User: The target is a low molecular weight phosphotyrosine protein phosphatase from Butyrivibrio: MLYDKVIFVCRDNICQSPAAVTILNSIKKDEWLEVSSRGLVVLFSEPYSMKIHSLLRNHGIIMDNGVSRPLEEKDFGENTIILTMTRAQKDKILSEYKNACNVYSIMEFAGGNGDIFDPYGGDNAVYEMFYSSIHTWVNQVEIKLHQLNTKEDLK

The starting minibinder is: QFFRFRNASPSDRREELQEMLAETGNKMARVAGQDPTDDDAEEQRAELARLAARYMRILQLLRALQ

The two are predicted to dock like this:
């Protein structure tokens, strides 16, 4: 296996990245794959957004109760992939963490062009647009991760 | 633990915290000014509580830098 751990990263780690974790865990074929999330700006532990819990529940997906955690130097590793919501976040990680490795934006990794938008402050329709976007791209992430890990195991 | 940039200078950290305080206060005013539906009222209260806790924590961190 090439990667045994995925870390999704967003700014605050209460909305976008916990949603990505929850979606990937609900669809991943590689049950041994560890999936978690971190934030780039986390001053203290804050509970995951109630609005995101509700959004996912309405789509039949239950998110674990959790709290925000900062991305730390110890989170990087040879078999750990870091997936950010935006290319700017990827660039920030590469510039600020000397040991950063395996860092990509979600869409870059999945073969797309663009960034996952932040629904904060939007209405229910904006949150549904966010769900459609993150669900689509996390599905493509799963496909690519499974292909990469299957190819590595056949060696 | 509280800051990803533990090695940032105290003056840089103070400026960042001041910006976060202003941002948090602006979000609190925005969320408090919304008229929620019944389904959204609990979500609004939870978000206001989260923002208030963050606001107070930023104030504590700023005082600790003095």
């Amino acid at each position: 296996m090439l990667y045994d751990k995925v870390i999704f990263v967003c700014r605050d780690n209460i909305c976008q990245s916990p949603a990505a974790v929850t979606i990937l865990n609900s669809i991943k074929k590689d049950e041994w794959l560890e999936v978690s999330s971190r934030g780039l700006v986390v001053l203290f532990s804050e509970p995951y957004s109630m609005k995101i819990h509700s959004l996912l529940r309405n789509h039949g997906i239950i998110m674990d109760n959790g709290v925000s955690r900062p991305l730390e130097e110890k989170d990087f590793g040879e078999n750990t992939i870091i997936l950010t919501m935006t290319r700017a976040q990827k660039d920030k990680i590469l510039s600020e963490y000397k040991n950063a490795c395996n860092v990509y934006s979600i869409m870059e990794f999945a073969g797309g062009n663009g960034d996952i938008f932040d629904p904060y402050g939007g209405d229910n329709a904006v949150y549904e647009m966010f769900y459609s976007s993150i669900h689509t791209w996390v599905n493509q992430v799963e496909i690519k991760l499974h292909q990469l890990n299957t190819k590595e195991d056949l060696k | 633990q509280f800051f990803r940039f533990r090695n940032a200078s105290p003056s840089d950290r103070r400026e960042e915290l001041q910006e976060m305080l202003a941002e948090t206060g602006n979000k609190m005013a925005r969320v408090a000014g919304q008229d929620p539906t019944d389904d959204d009222a609990e979500e609004q209260r939870a978000e206001l509580a989260r923002l208030a806790a963050r606001y107070m924590r930023i104030l504590q961190l700023l005082r600790a830098l003095q």

Where do they meet?

Reply: All structures and binding effects here are computed, not measured. The binder's three helices face a site made largely of target loops. It includes hydrophobic Val41, Leu43 and Phe44, charged Arg11, Asp12 and Glu46, and Tyr120, plus helical Met50 and Lys51.

User: What does the first round, R4S+L17A+R54Q, do?

Reply: It is predicted to destabilize the complex greatly, leaving no reliable pose. Binder Arg4 (helix 1) and Leu17 (helix 2) have no steady target contacts, while Arg54 (helix 3) forms salt bridges with target Asp12 and Glu46 and rests against Phe44. Neutral glutamine cannot form those bridges, though three simultaneous swaps leave the cause open.

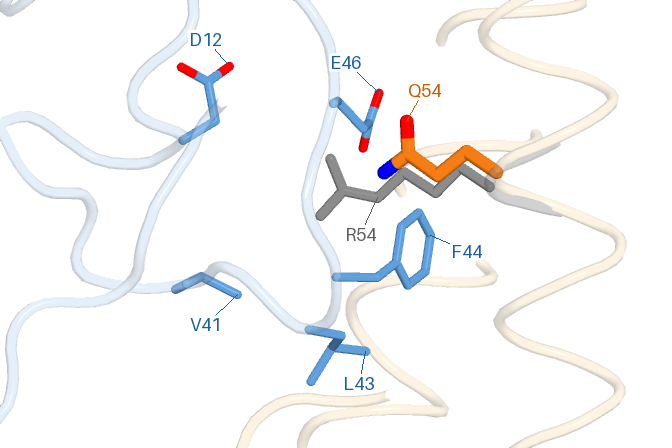
R54Q near target Asp12, Phe44 and Glu46, with the old side chain gray, the new one orange and target residues blue. Each close-up shows one of several predicted models, with close polar atoms joined by dashes; the text goes by what most predictions agree on, which may be fewer bonds.

User: And R54E alone?

Reply: Strong destabilization is predicted, with no dependable pose. Glutamate would put a negative charge beside two target acids, probably turning attraction into repulsion.

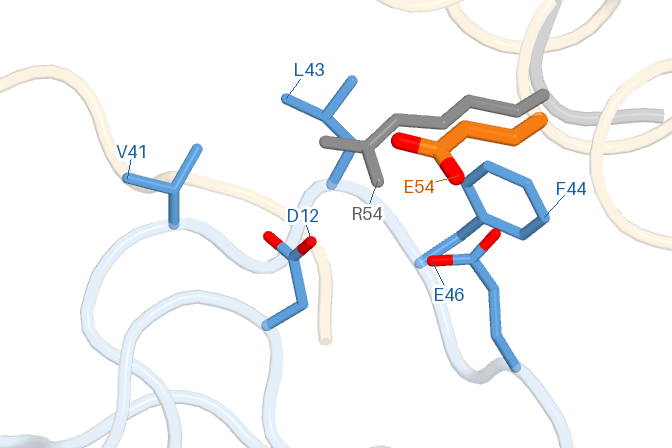
R54E laid onto the earlier pose, near target Asp12, Phe44 and Glu46.

User: What about F3M+R30A+R54A?

Reply: The complex is predicted to be far less stable, and its pose is unresolved. Originally, binder Phe3 in helix 1 touches target Leu43, and Arg30 in helix 2 touches Gly121. Removing Arg54's charge and reach is a plausible cause, although it is not isolated here.

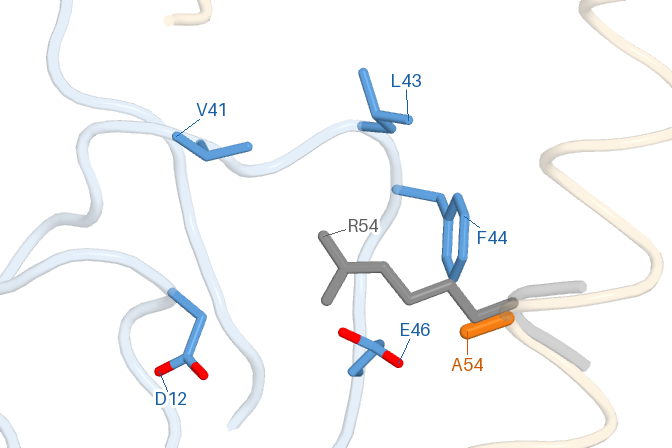
R54A near target Asp12, Phe44 and Glu46.

User: How does R4K+K27E+R50A fare?

Reply: This set is predicted to destabilize the complex. Binder Lys4 stays clear of the target. In helix 2, Glu27 keeps the contact with target Tyr120 without Lys27's like charge beside Arg11. In helix 3, Ala50 gives up Arg50's packing on target Ile14 and bridge to Glu46. The binder shifts, gaining contacts through Phe3 but losing several with target Met50 and Lys51.

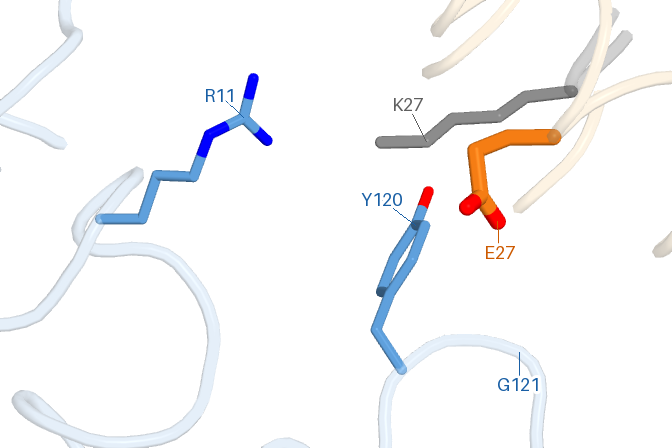
K27E near target Arg11, Tyr120 and Gly121.

User: What happens with D40S?

Reply: Predicted stability is essentially unchanged. Binder Asp40, in the loop before helix 3, only grazes target Asn124, so little seems lost when serine makes no steady contact.

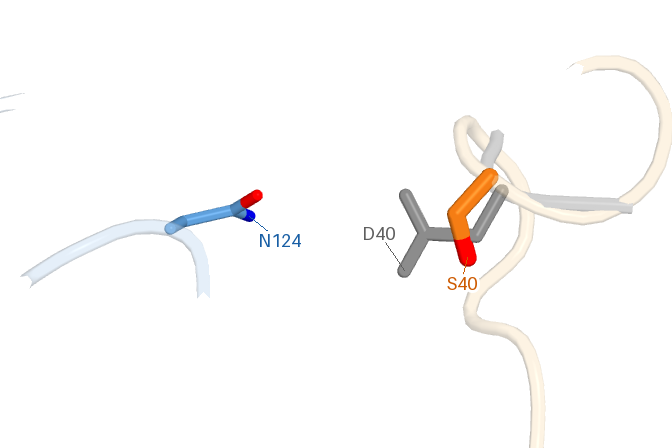
D40S near target Asn124.

User: And L17I+E43K+A53E?

Reply: Together they are predicted to destabilize the complex severely, and no clear pose emerges. In the starting helix 3, Glu43 bridges to target Lys51 and hydrogen-bonds to Ser54, while Ala53 brushes Phe44. Lys43 might repel Lys51, but the other swaps, including the one away from the interface at 17, could contribute.

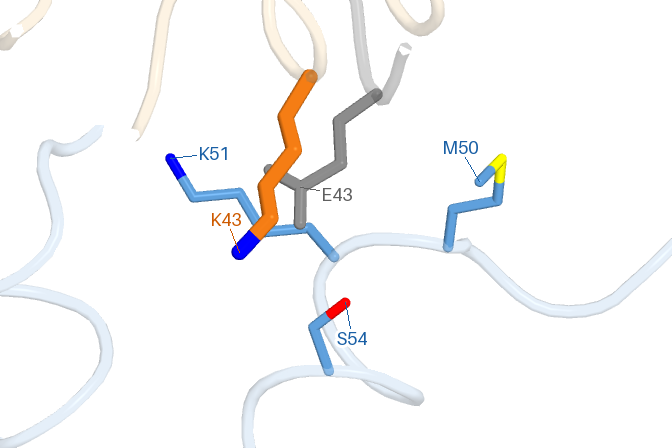
E43K near target Met50, Lys51 and Ser54.

User: What does E23Y do?

Reply: A large loss of stability is predicted, without a trustworthy pose. Binder Glu23 in helix 2 forms a salt bridge with target Arg11. Tyrosine removes the charge and adds a bulky ring, and either could matter.

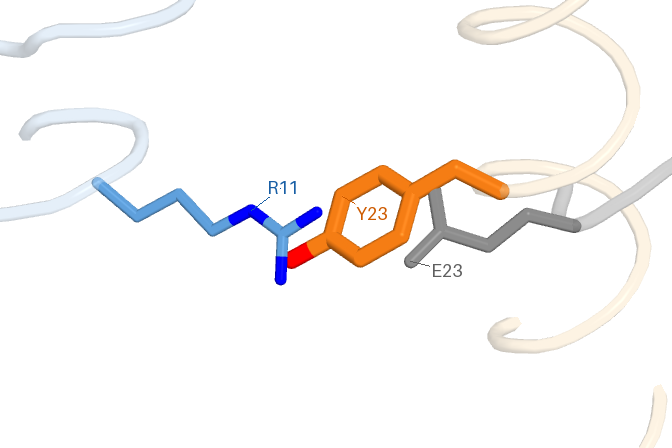
E23Y near target Arg11.

User: How about E23L+R50F+L51V?

Reply: The prediction is a heavily destabilized complex of uncertain geometry. Hydrophobic side chains replace the binder's partners for target Arg11 and Glu46, which may suit this charged patch poorly. Leu51 in helix 3 has only marginal contact with target Tyr120 beforehand. No single swap can be blamed.

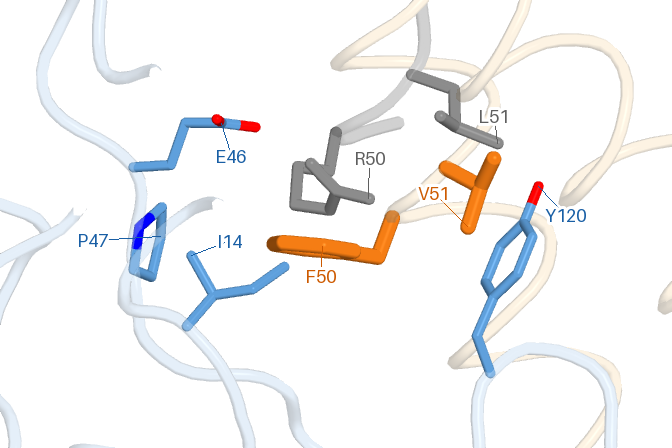
R50F and L51V near target Ile14, Glu46, Pro47 and Tyr120.

User: And Q1E+A46M+R54Q?

Reply: These are predicted to destabilize the complex sharply, with no settled pose. The binder's terminal Gln1 starts without steady contacts, and Ala46 in helix 3 lies against target Met50, where methionine might crowd it. Losing Arg54's bridges is again a likely contributor.

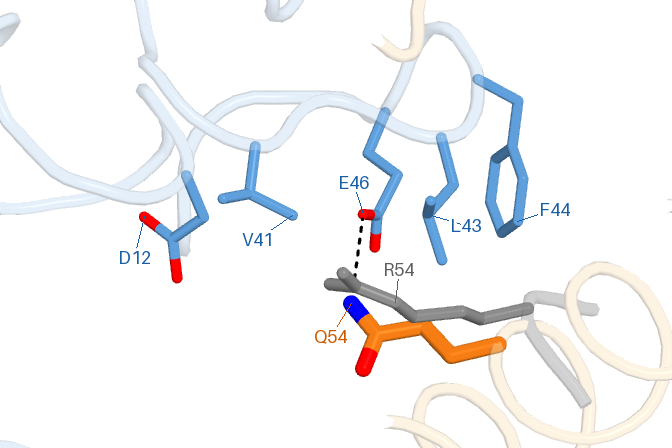
R54Q near target Asp12, Phe44 and Glu46.

User: What comes of F3P+E47D+I58L?

Reply: The trio is predicted to stabilize the complex and becomes the running best. Binder Pro3 meets target Tyr97, whereas Phe3 meets Leu43. In helix 3, the shorter Asp47 retains the hydrogen bond and packing with target Tyr120, and position 58 trades Leu43 for Phe44. Binder Phe2 leaves Phe44 for Leu40 and Val41, and Gln1 reaches Leu43. The hydrophobic loop may be better covered, but no individual swap can take the credit.

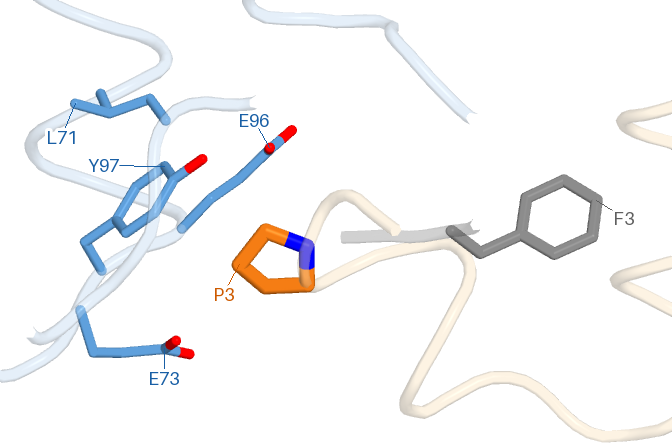
F3P near target Glu73, Glu96 and Tyr97, with the old binder laid onto the new pose.

User: What does R50Q do on that background?

Reply: It is predicted to stabilize the complex further and joins the running best. Binder position 50 leaves target Ile14 and Glu46 to rest on Pro47 and hydrogen-bond to its backbone. Binder Met20 gains contact with target Val41, and Gln34 with Gly122 and Asp123. The backbone bond and new packing apparently outweigh the lost salt bridges, which include binder Glu23 to Arg11 and Glu43 to Lys51. So bridge loss alone may not explain E23Y.

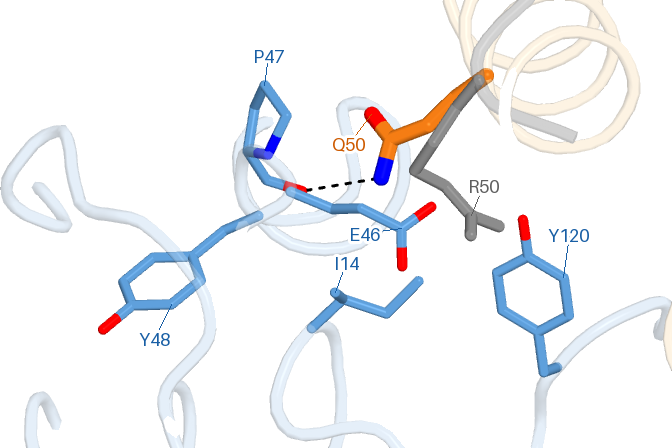
R50Q near target Ile14, Glu46 and Pro47.

User: And Q1V?

Reply: No real change in stability is predicted, so the running best stands. Binder Gln1 lies against target Leu43, while valine only skims Val42, Leu43 and Pro70, suggesting a tolerant chain end.

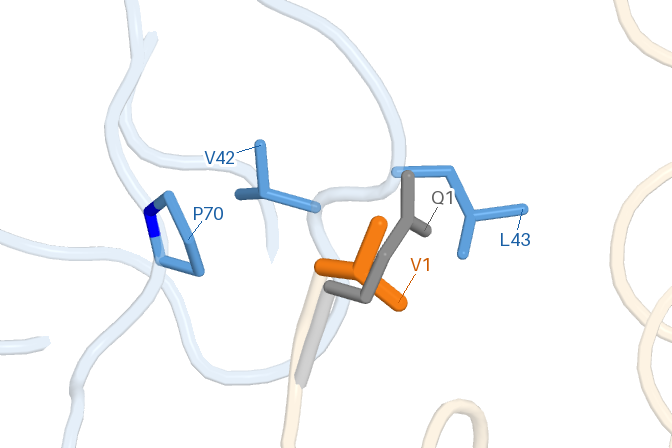
Q1V near target Val42, Leu43 and Pro70.

User: What about R54I?

Reply: This swap is predicted to destabilize the complex greatly, leaving the pose undetermined. Isoleucine could in principle pack against target Phe44, but cannot pair with Asp12 or Glu46. Binder Arg54's positive charge seems to count, even near target Arg11.

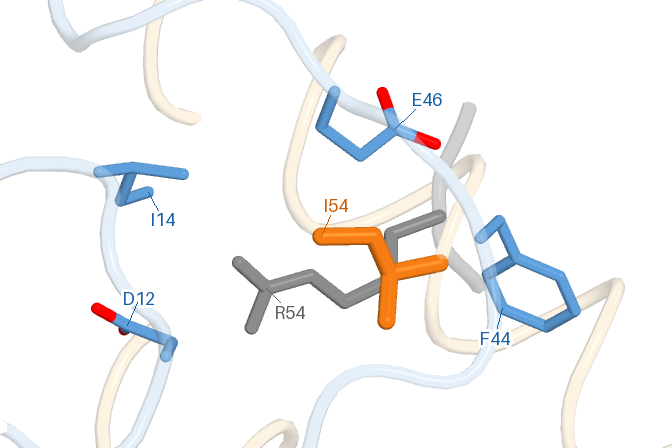
R54I near target Asp12, Phe44 and Glu46.

User: How does S11A fare?

Reply: The complex is predicted to be about as stable as before. Neither serine nor alanine at this spot in binder helix 2 steadily touches the target.

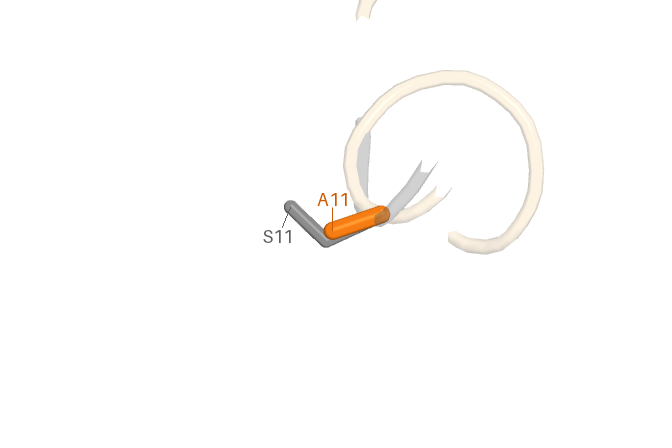
S11A, with no target residue close enough to draw.

User: And Q1V+K27R+E43P?

Reply: Their predicted effect on stability is neutral. Binder Val1 again makes only glancing contacts. Arg27 keeps Lys27's contacts with target Asp12 and Tyr120 and adds a bridge to Asp118, still near Arg11. Pro43 keeps the packing on target Met50, Lys51 and Ser54 but loses Glu43's bridge to Arg57. Binder Arg30 also reaches target Gly121. Gains and losses may cancel, and none of these swaps is kept.

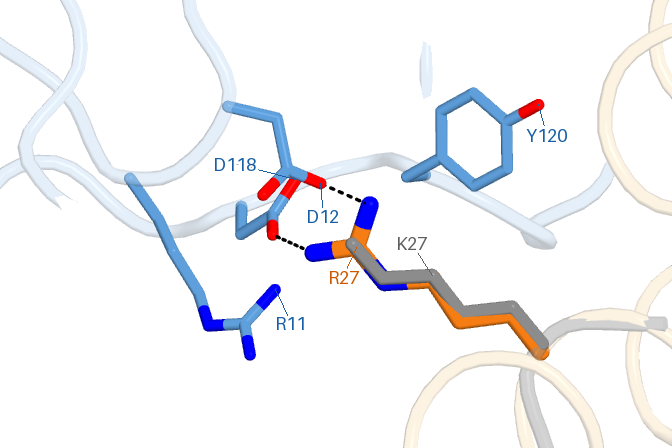
K27R near target Arg11, Asp12, Asp118 and Tyr120.

User: What does R13Q do?

Reply: Predicted stability holds level. This position in binder helix 2 has no lasting target contact with or without its charge.

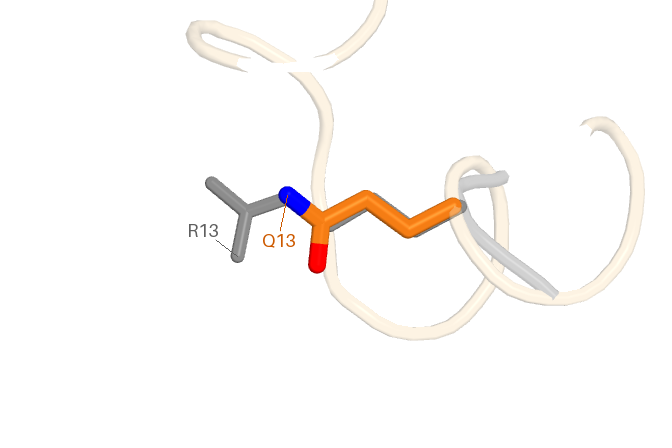
R13Q, with no target residue close enough to draw.

User: And A32S?

Reply: It is predicted to make little difference. Alanine and serine, late in binder helix 2, both stay off the interface.

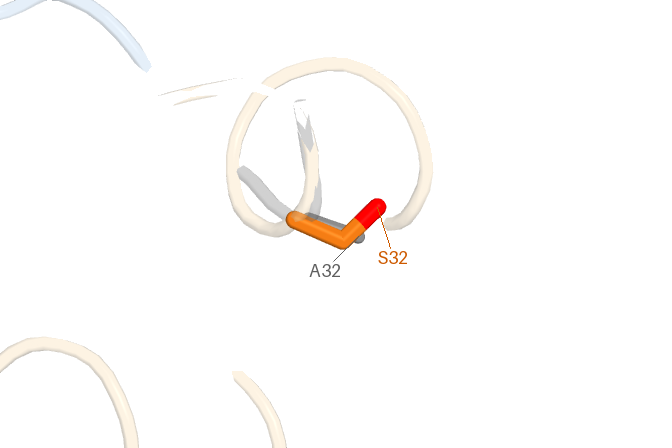
A32S, with no target residue close enough to draw.

User: What about L58T?

Reply: A large destabilization of the complex is predicted. Binder Leu58 packs against target Phe44, which the smaller, polar threonine hardly reaches. Binder Gln1 loses Leu43, Phe2 loses Val41, and Arg6 loses its bridge to Glu73. Renewed polar contacts from binder Glu23 to Arg11 and Glu43 to Ser54 apparently cannot replace these.

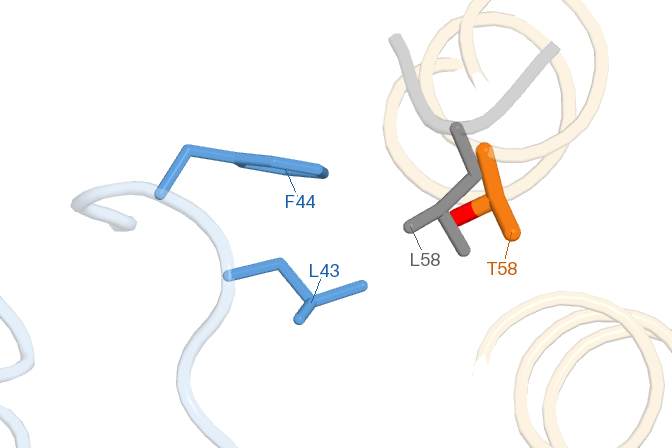
L58T near target Leu43 and Phe44.

User: Which design is best overall?

Reply: The one carrying F3P+E47D+R50Q+I58L. It has a confidently modelled interface and is predicted to form a far more stable complex than the start.

Its sequence is: QFPRFRNASPSDRREELQEMLAETGNKMARVAGQDPTDDDAEEQRADLAQLAARYMRLLQLLRALQ

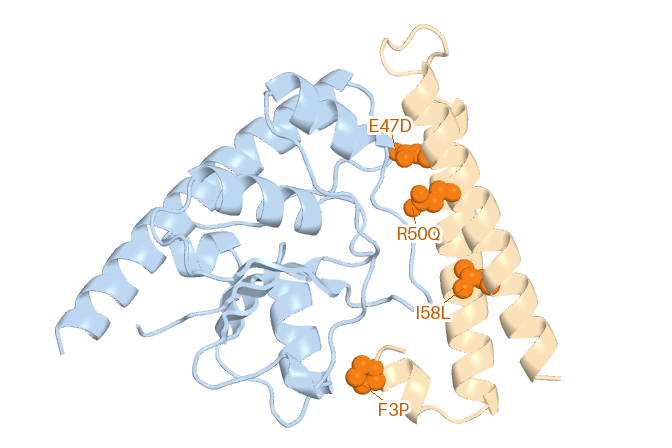
The whole final complex, with the target pale blue, the binder pale orange and side chains that differ from the start as orange spheres.

User: What does this target want from a binder?

Reply: The predictions favor arginine at binder position 54, pairing with target Asp12 and Glu46 and resting on Phe44. Position 58 appears to need a substantial hydrophobic side chain, with Leu58 on Phe44 while Phe2, Phe5 and Met20 cover the neighboring part of that loop. At 50, glutamine bonding to the backbone of target Pro47 is favored over arginine. Binder Pro3 against Tyr97 and Asp47 against Tyr120 fit too, though their benefit is seen only together with Leu58.

The predictions argue against acidic or uncharged residues at 54, threonine at 58 and tyrosine at 23, and less firmly against lysine at 43. Binder positions 1, 11, 13, 32 and 40 tolerate the single swaps tried, without predicted gain.